Interviewer: What is the target, and where does the binder sit on it?

Designer: It is the Ata19 protein from Actinomycetes, or possibly one domain of it. The site is a nonpolar patch of helices and loops, bordered by acidic residues. Every structure here, and every gain, loss or lack of change, is computed rather than measured.

Interviewer: The target's sequence is: MTATDDTRRDHVIELVKKALADRPHIADPDSLTADTPLGAAGVDSLDLIVIFSYFEKHWAIPFDDDVLDPGLFDTFGSLAATLLAQADAHGRELV

The starting design, a 79-residue minibinder, is: SREDKLEFLERLAESAFEIIKEMGDDPEEIEEVEALYERVKEVASSDEDGDDAIDELKELLRSLLRLLLKAFRRRRRAQ

Binder K5, in helix 1, forms a salt bridge with target D74, and binder F72, in helix 3, rests on target I49. Tell me what K5P with F72M does to affinity.

Designer: Leaves it about unchanged in the predictions, so neither is kept. M72 still meets target I49, so another nonpolar side chain can apparently serve there. Proline gives up the salt bridge, and some packing elsewhere is lost, at no evident net cost.

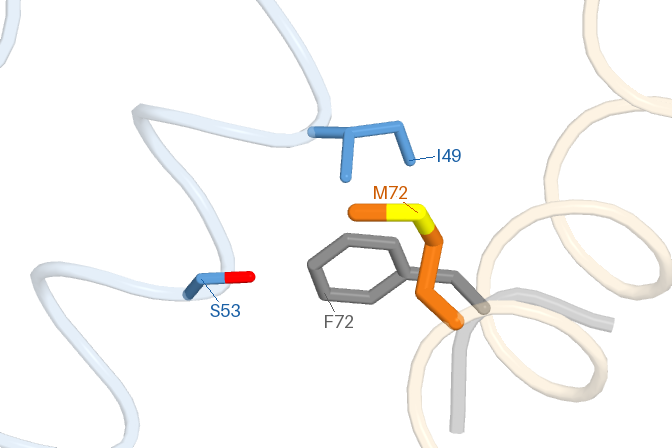
F72M beside target I49 and S53, with the old side chain gray, the new one orange and target residues blue. Throughout, dashed lines are the polar contacts of just the one model drawn; the description keeps to bonds found in a majority of the models.

Interviewer: Binder R62, in helix 3, lies against target L68, P70 and F73 and hydrogen-bonds to the backbone of that L68. Would you keep the R62I mutant or drop it?

Designer: Keep it; predicted binding improves, making it the running best. Isoleucine touches the same three residues without the hydrogen bond. Binder L65 gains target F52, while the salt bridges from binder K5 to target D74 and binder R66 to target D65 go. A compact hydrophobic group probably suits this nonpolar cluster better than a long charged one.

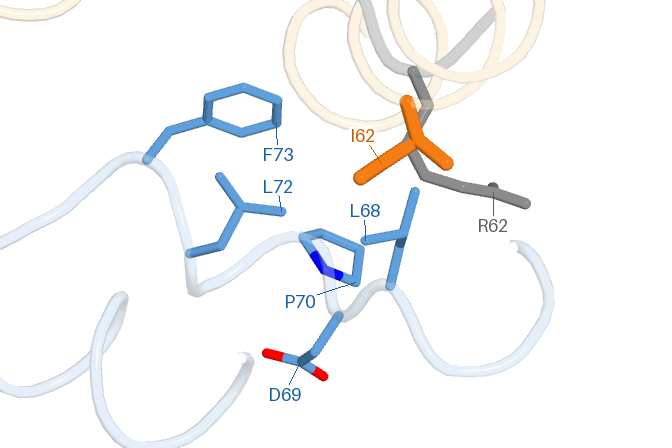
R62I with target L68, P70 and F73.

Interviewer: Binder I19, in helix 1, contacts target L46, and binder E59, in helix 3, grazes target P70. True or false: I19V with E59Q would cost some binding.

Designer: False; binding is predicted to hold, and the running best stays. The shorter valine hardly reaches target L46, and Q59 remains marginal. Binder S15 gains hydrogen bonds to target S45, which may compensate.

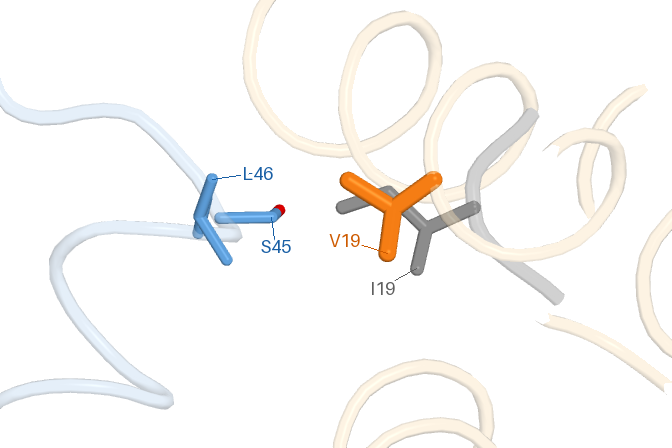
I19V next to target S45 and L46.

Interviewer: Binder L61, in helix 3, leans on target F73. In what direction, if any, would L61M move binding?

Designer: Upward, by prediction, so M61 joins the running best. It still meets target F73, which binder F8 now touches too, and binder F72 reaches target L46. The flexible, unbranched methionine may let the helices settle better around that aromatic ring.

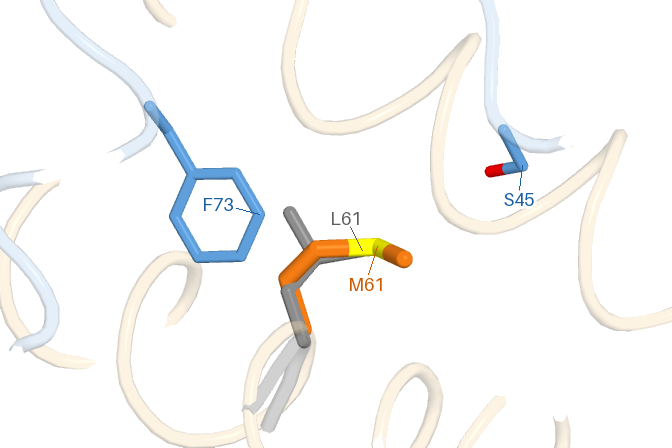
L61M with target S45 and F73.

Interviewer: Binder F8, in helix 1, touches target L38, G39 and F73. Binder L69, in helix 3, touches target I49 and F52. Does F8T with L69R cost us anything?

Designer: No, it gains predicted binding, and both substitutions carry forward. T8 retains only target G39. R69 keeps the leucine's partners and adds salt bridges to target E56 and D65, plus a hydrogen bond to the backbone of target F63. Its hydrocarbon stem plausibly covers the nonpolar surface while its charged tip meets the acids, but this mutant cannot separate the two substitutions.

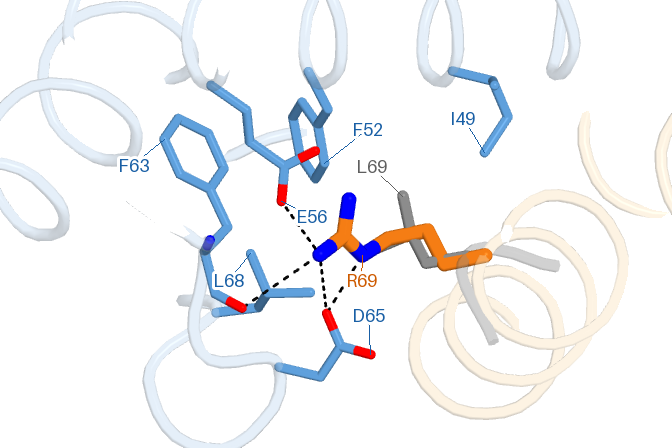
L69R among target I49, F52, E56, F63 and D65.

Interviewer: Binder F72 now sits against target L46 and I49. Should I expect F72Y to boost binding?

Designer: No, expect a decline, so F72 stays. Tyrosine holds on to target I49 but loses L46. Since methionine seemed acceptable earlier, the likely trouble is a polar hydroxyl in a hydrophobic spot.

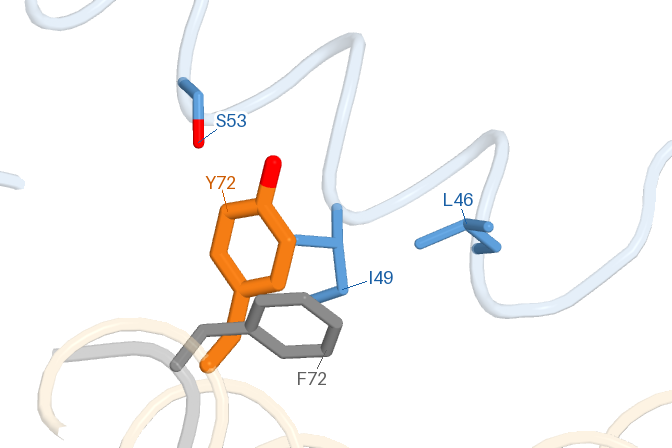
F72Y near target L46, I49 and S53.

Interviewer: Binder I62 covers target L68, P70 and F73. Tell me what I62V does to affinity.

Designer: Leaves the computed affinity much the same, and I62 remains. Valine loses target L68, but binder L65 picks it up, and binder E59 settles against target P70. Neighbours seem able to make up for the missing carbon.

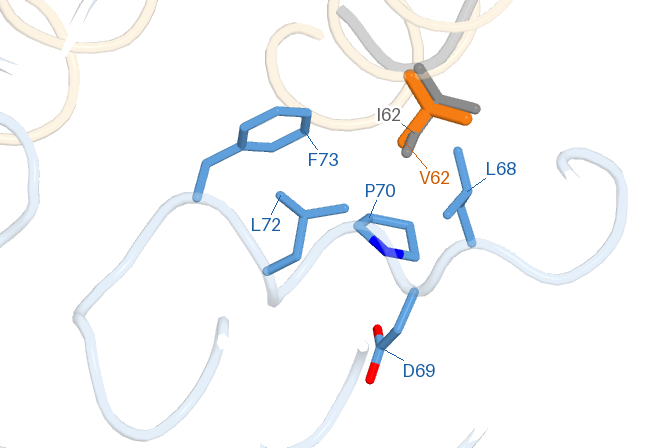
I62V with target L68, P70 and F73.

Interviewer: Binder D51, in helix 3, has no lasting contact with the target. Would you keep D51A or drop it?

Designer: Drop it; predicted binding suffers. Alanine makes no contact either. Elsewhere, binder R66 and R69 each lose a contact with target D65 while other contacts appear, so the interface offers no clear explanation.

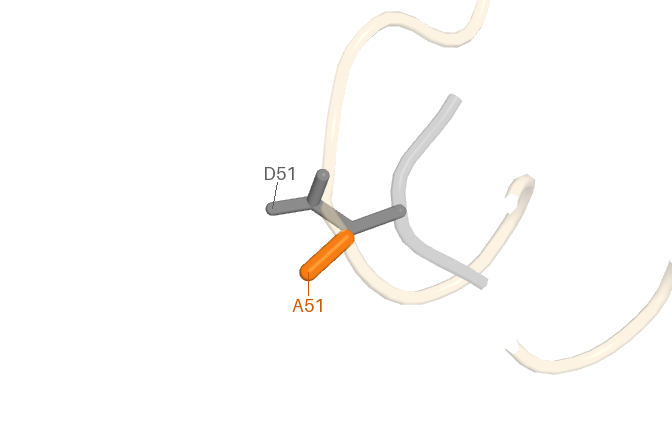
D51A, with no target residue near enough to draw.

Interviewer: Binder F17, in helix 1, is also off the interface. True or false: F17Y would cost some binding.

Designer: False; modelled binding is retained, and the running best is unchanged. The tyrosine stays clear of the target too, which is probably why its hydroxyl matters little.

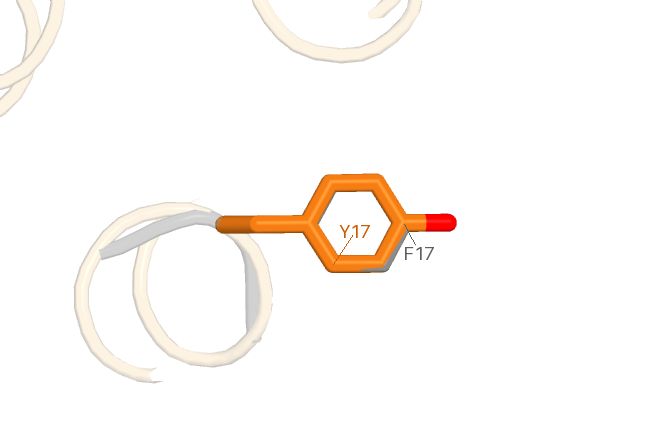
F17Y, with no target residue within drawing range.

Interviewer: Binder R69 lies across target I49 and F52, pairs with target E56 and D65, and bonds to the backbone of target F63. Which way, if any, would R69Y move binding?

Designer: Steeply downward in the predictions, so R69 stays. Tyrosine contacts target I49, F52 and F63 and hydrogen-bonds to E56, but both salt bridges and the backbone bond vanish. With so much packing preserved, the loss suggests that this acidic edge needs the positive charge.

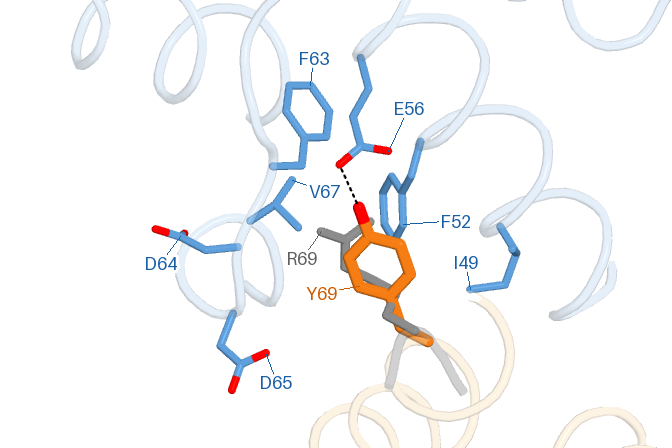
R69Y among target I49, F52, E56, F63 and D65.

Interviewer: Binder I19 currently touches target S45 and L46. Does I19L cost us anything?

Designer: No cost; binding is expected to hold, though I19 is retained. Leucine meets only target L46, while binder S15 adds a hydrogen bond to target S45. The exact shape of this aliphatic side chain seems unimportant.

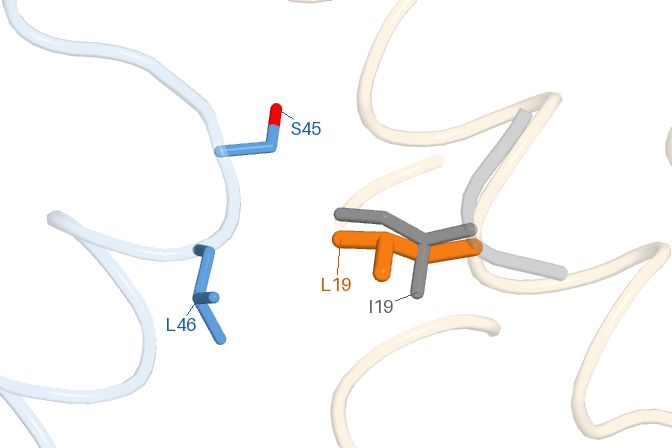
I19L beside target S45 and L46.

Interviewer: Binder D55, in helix 3, has no regular partner on the target. Should I expect D55Q to boost binding?

Designer: No, expect no real change, and the running best stands. Glutamine just brushes target P70, presumably too lightly to matter.

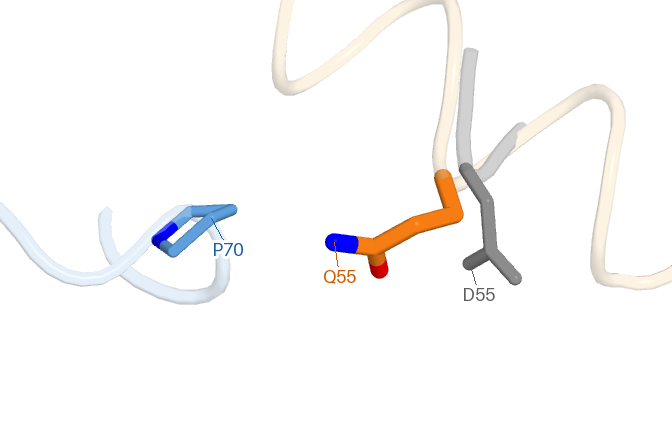
D55Q near target P70.

Interviewer: Binder R73, in helix 3, forms a salt bridge with target D65. Tell me what R73K does to affinity when combined with I19L, at the position touching target S45 and L46.

Designer: Leaves it about level, by prediction, so neither is adopted. L19 behaves as before. Lysine loses the bridge and only skims target E56 and F63. That bridge may be dispensable because binder R69 already pairs with target D65.

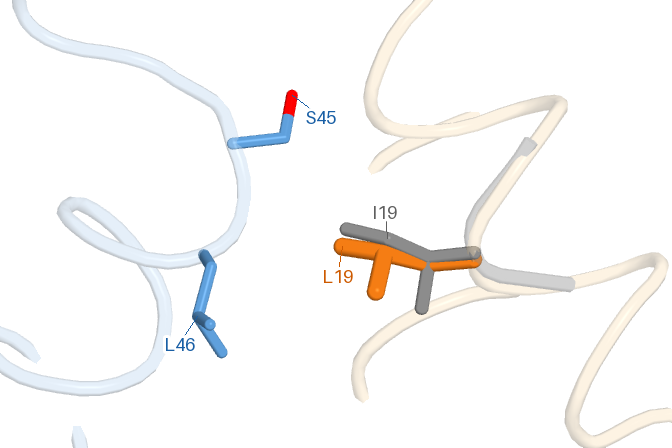
I19L with target S45 and L46.

Interviewer: The binder's own S45, in helix 2, makes no consistent target contact. Would you keep S45A or drop it?

Designer: Either way; predicted binding doesn't shift, so the serine remains. Alanine also finds no partner, likely because this helix lies outside the interface.

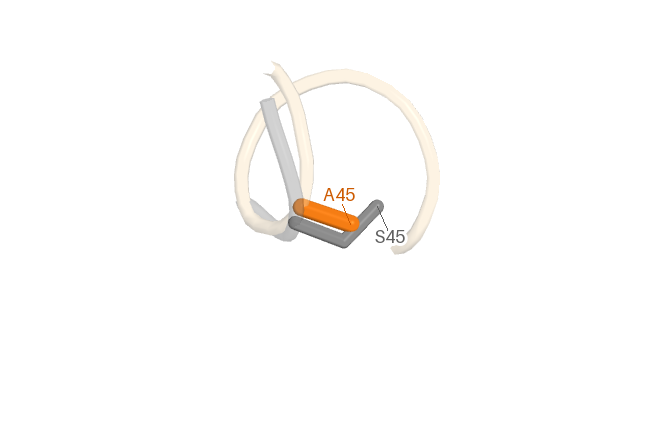
Binder S45A, with no target residue close enough to show.

Interviewer: Binder K5 now only grazes target D74. True or false: K5R would cost some binding.

Designer: False; computed binding is preserved, and K5 stays. Arginine forms no stable contact. Together with the proline mutant, that suggests this position contributes little.

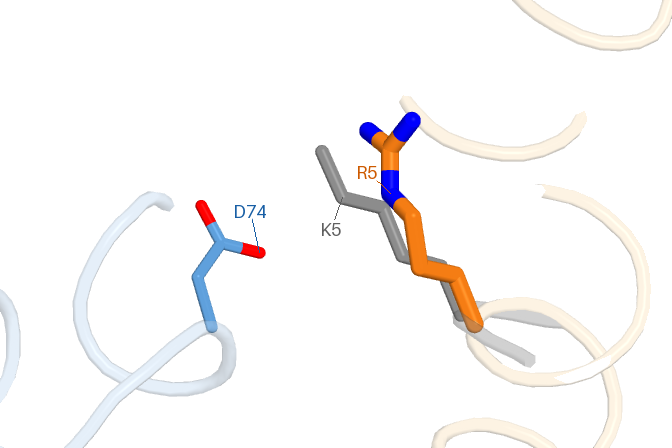
K5R near target D74.

Interviewer: Binder I30, in helix 2, doesn't engage the target. In what direction, if any, would I30V move binding?

Designer: No direction; the prediction stays put, as does the running best. Valine doesn't engage it either, and the fold presumably accommodates the small trim.

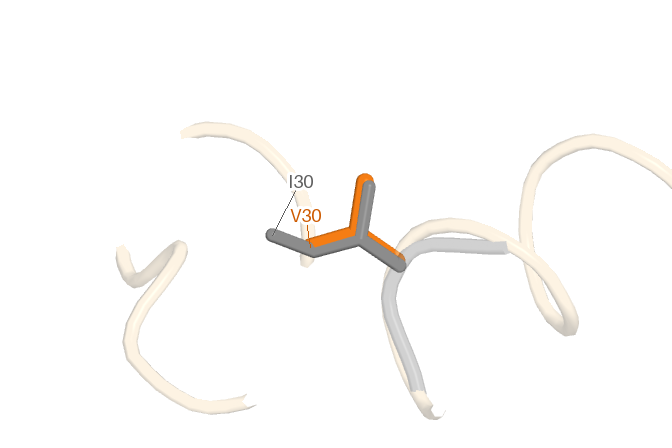
I30V, with no target residue nearby to draw.

Interviewer: Binder S15, in helix 1, hydrogen-bonds to the backbone of target S45, and binder I62 rests on target L68, P70 and F73. Does S15V with I62V cost us anything?

Designer: Yes, a great deal of predicted binding is lost, and both are dropped. V62 keeps all three partners here. V15 presses against target D44 and S45 without the hydrogen bond, and binder I19 loses target L46. Because I62V alone was neutral, S15V is the likely cause, perhaps because a branched nonpolar group cannot replace a small hydroxyl against the backbone.

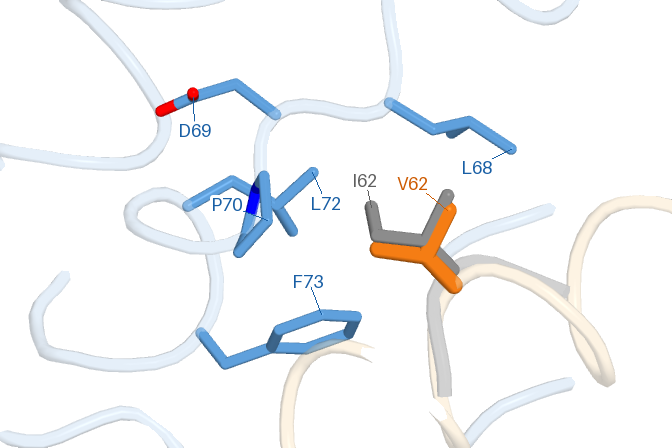
I62V beside target L68, P70 and F73.

Interviewer: Which design comes out best overall?

Designer: The one carrying F8T, L61M, R62I and L69R. It is predicted to bind far better than the start, and its interface is modelled with confidence.

Its sequence is: SREDKLETLERLAESAFEIIKEMGDDPEEIEEVEALYERVKEVASSDEDGDDAIDELKELMISLLRLLRKAFRRRRRAQ

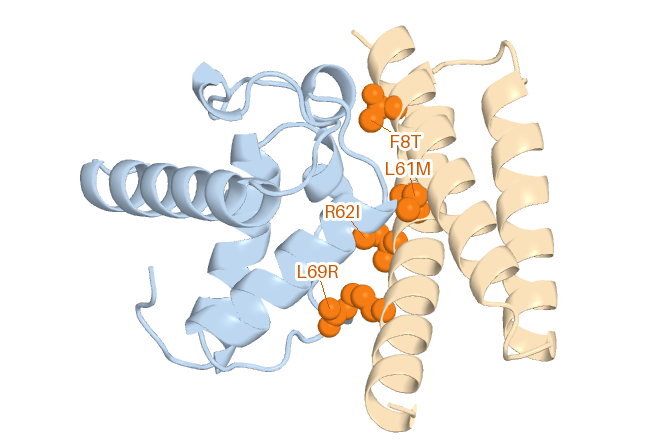
The whole final complex, with the target pale blue, the binder pale orange and side chains that differ from the start as orange spheres.

Interviewer: So what does this target want from a binder?

Designer: The predictions favor a hydrophobic face on helix 3. Binder M61, I62 and L65 gather around target F73, helped by L9 and L12 from helix 1, while binder L68 and F72 cover target I49. Methionine is preferred to leucine at 61, and a compact aliphatic residue to arginine at 62.

They also favor arginine at binder 69, spanning the nonpolar patch to reach target E56 and D65, and apparently a small hydrogen-bonding serine at binder 15, facing target S45. Binder positions 5, 19 and 73 look more forgiving.

They disfavor tyrosine at binder 69 or 72 and, most likely, valine at 15. They also disfavor alanine in place of binder D51, so a residue that makes no contact with the target is not automatically free to change.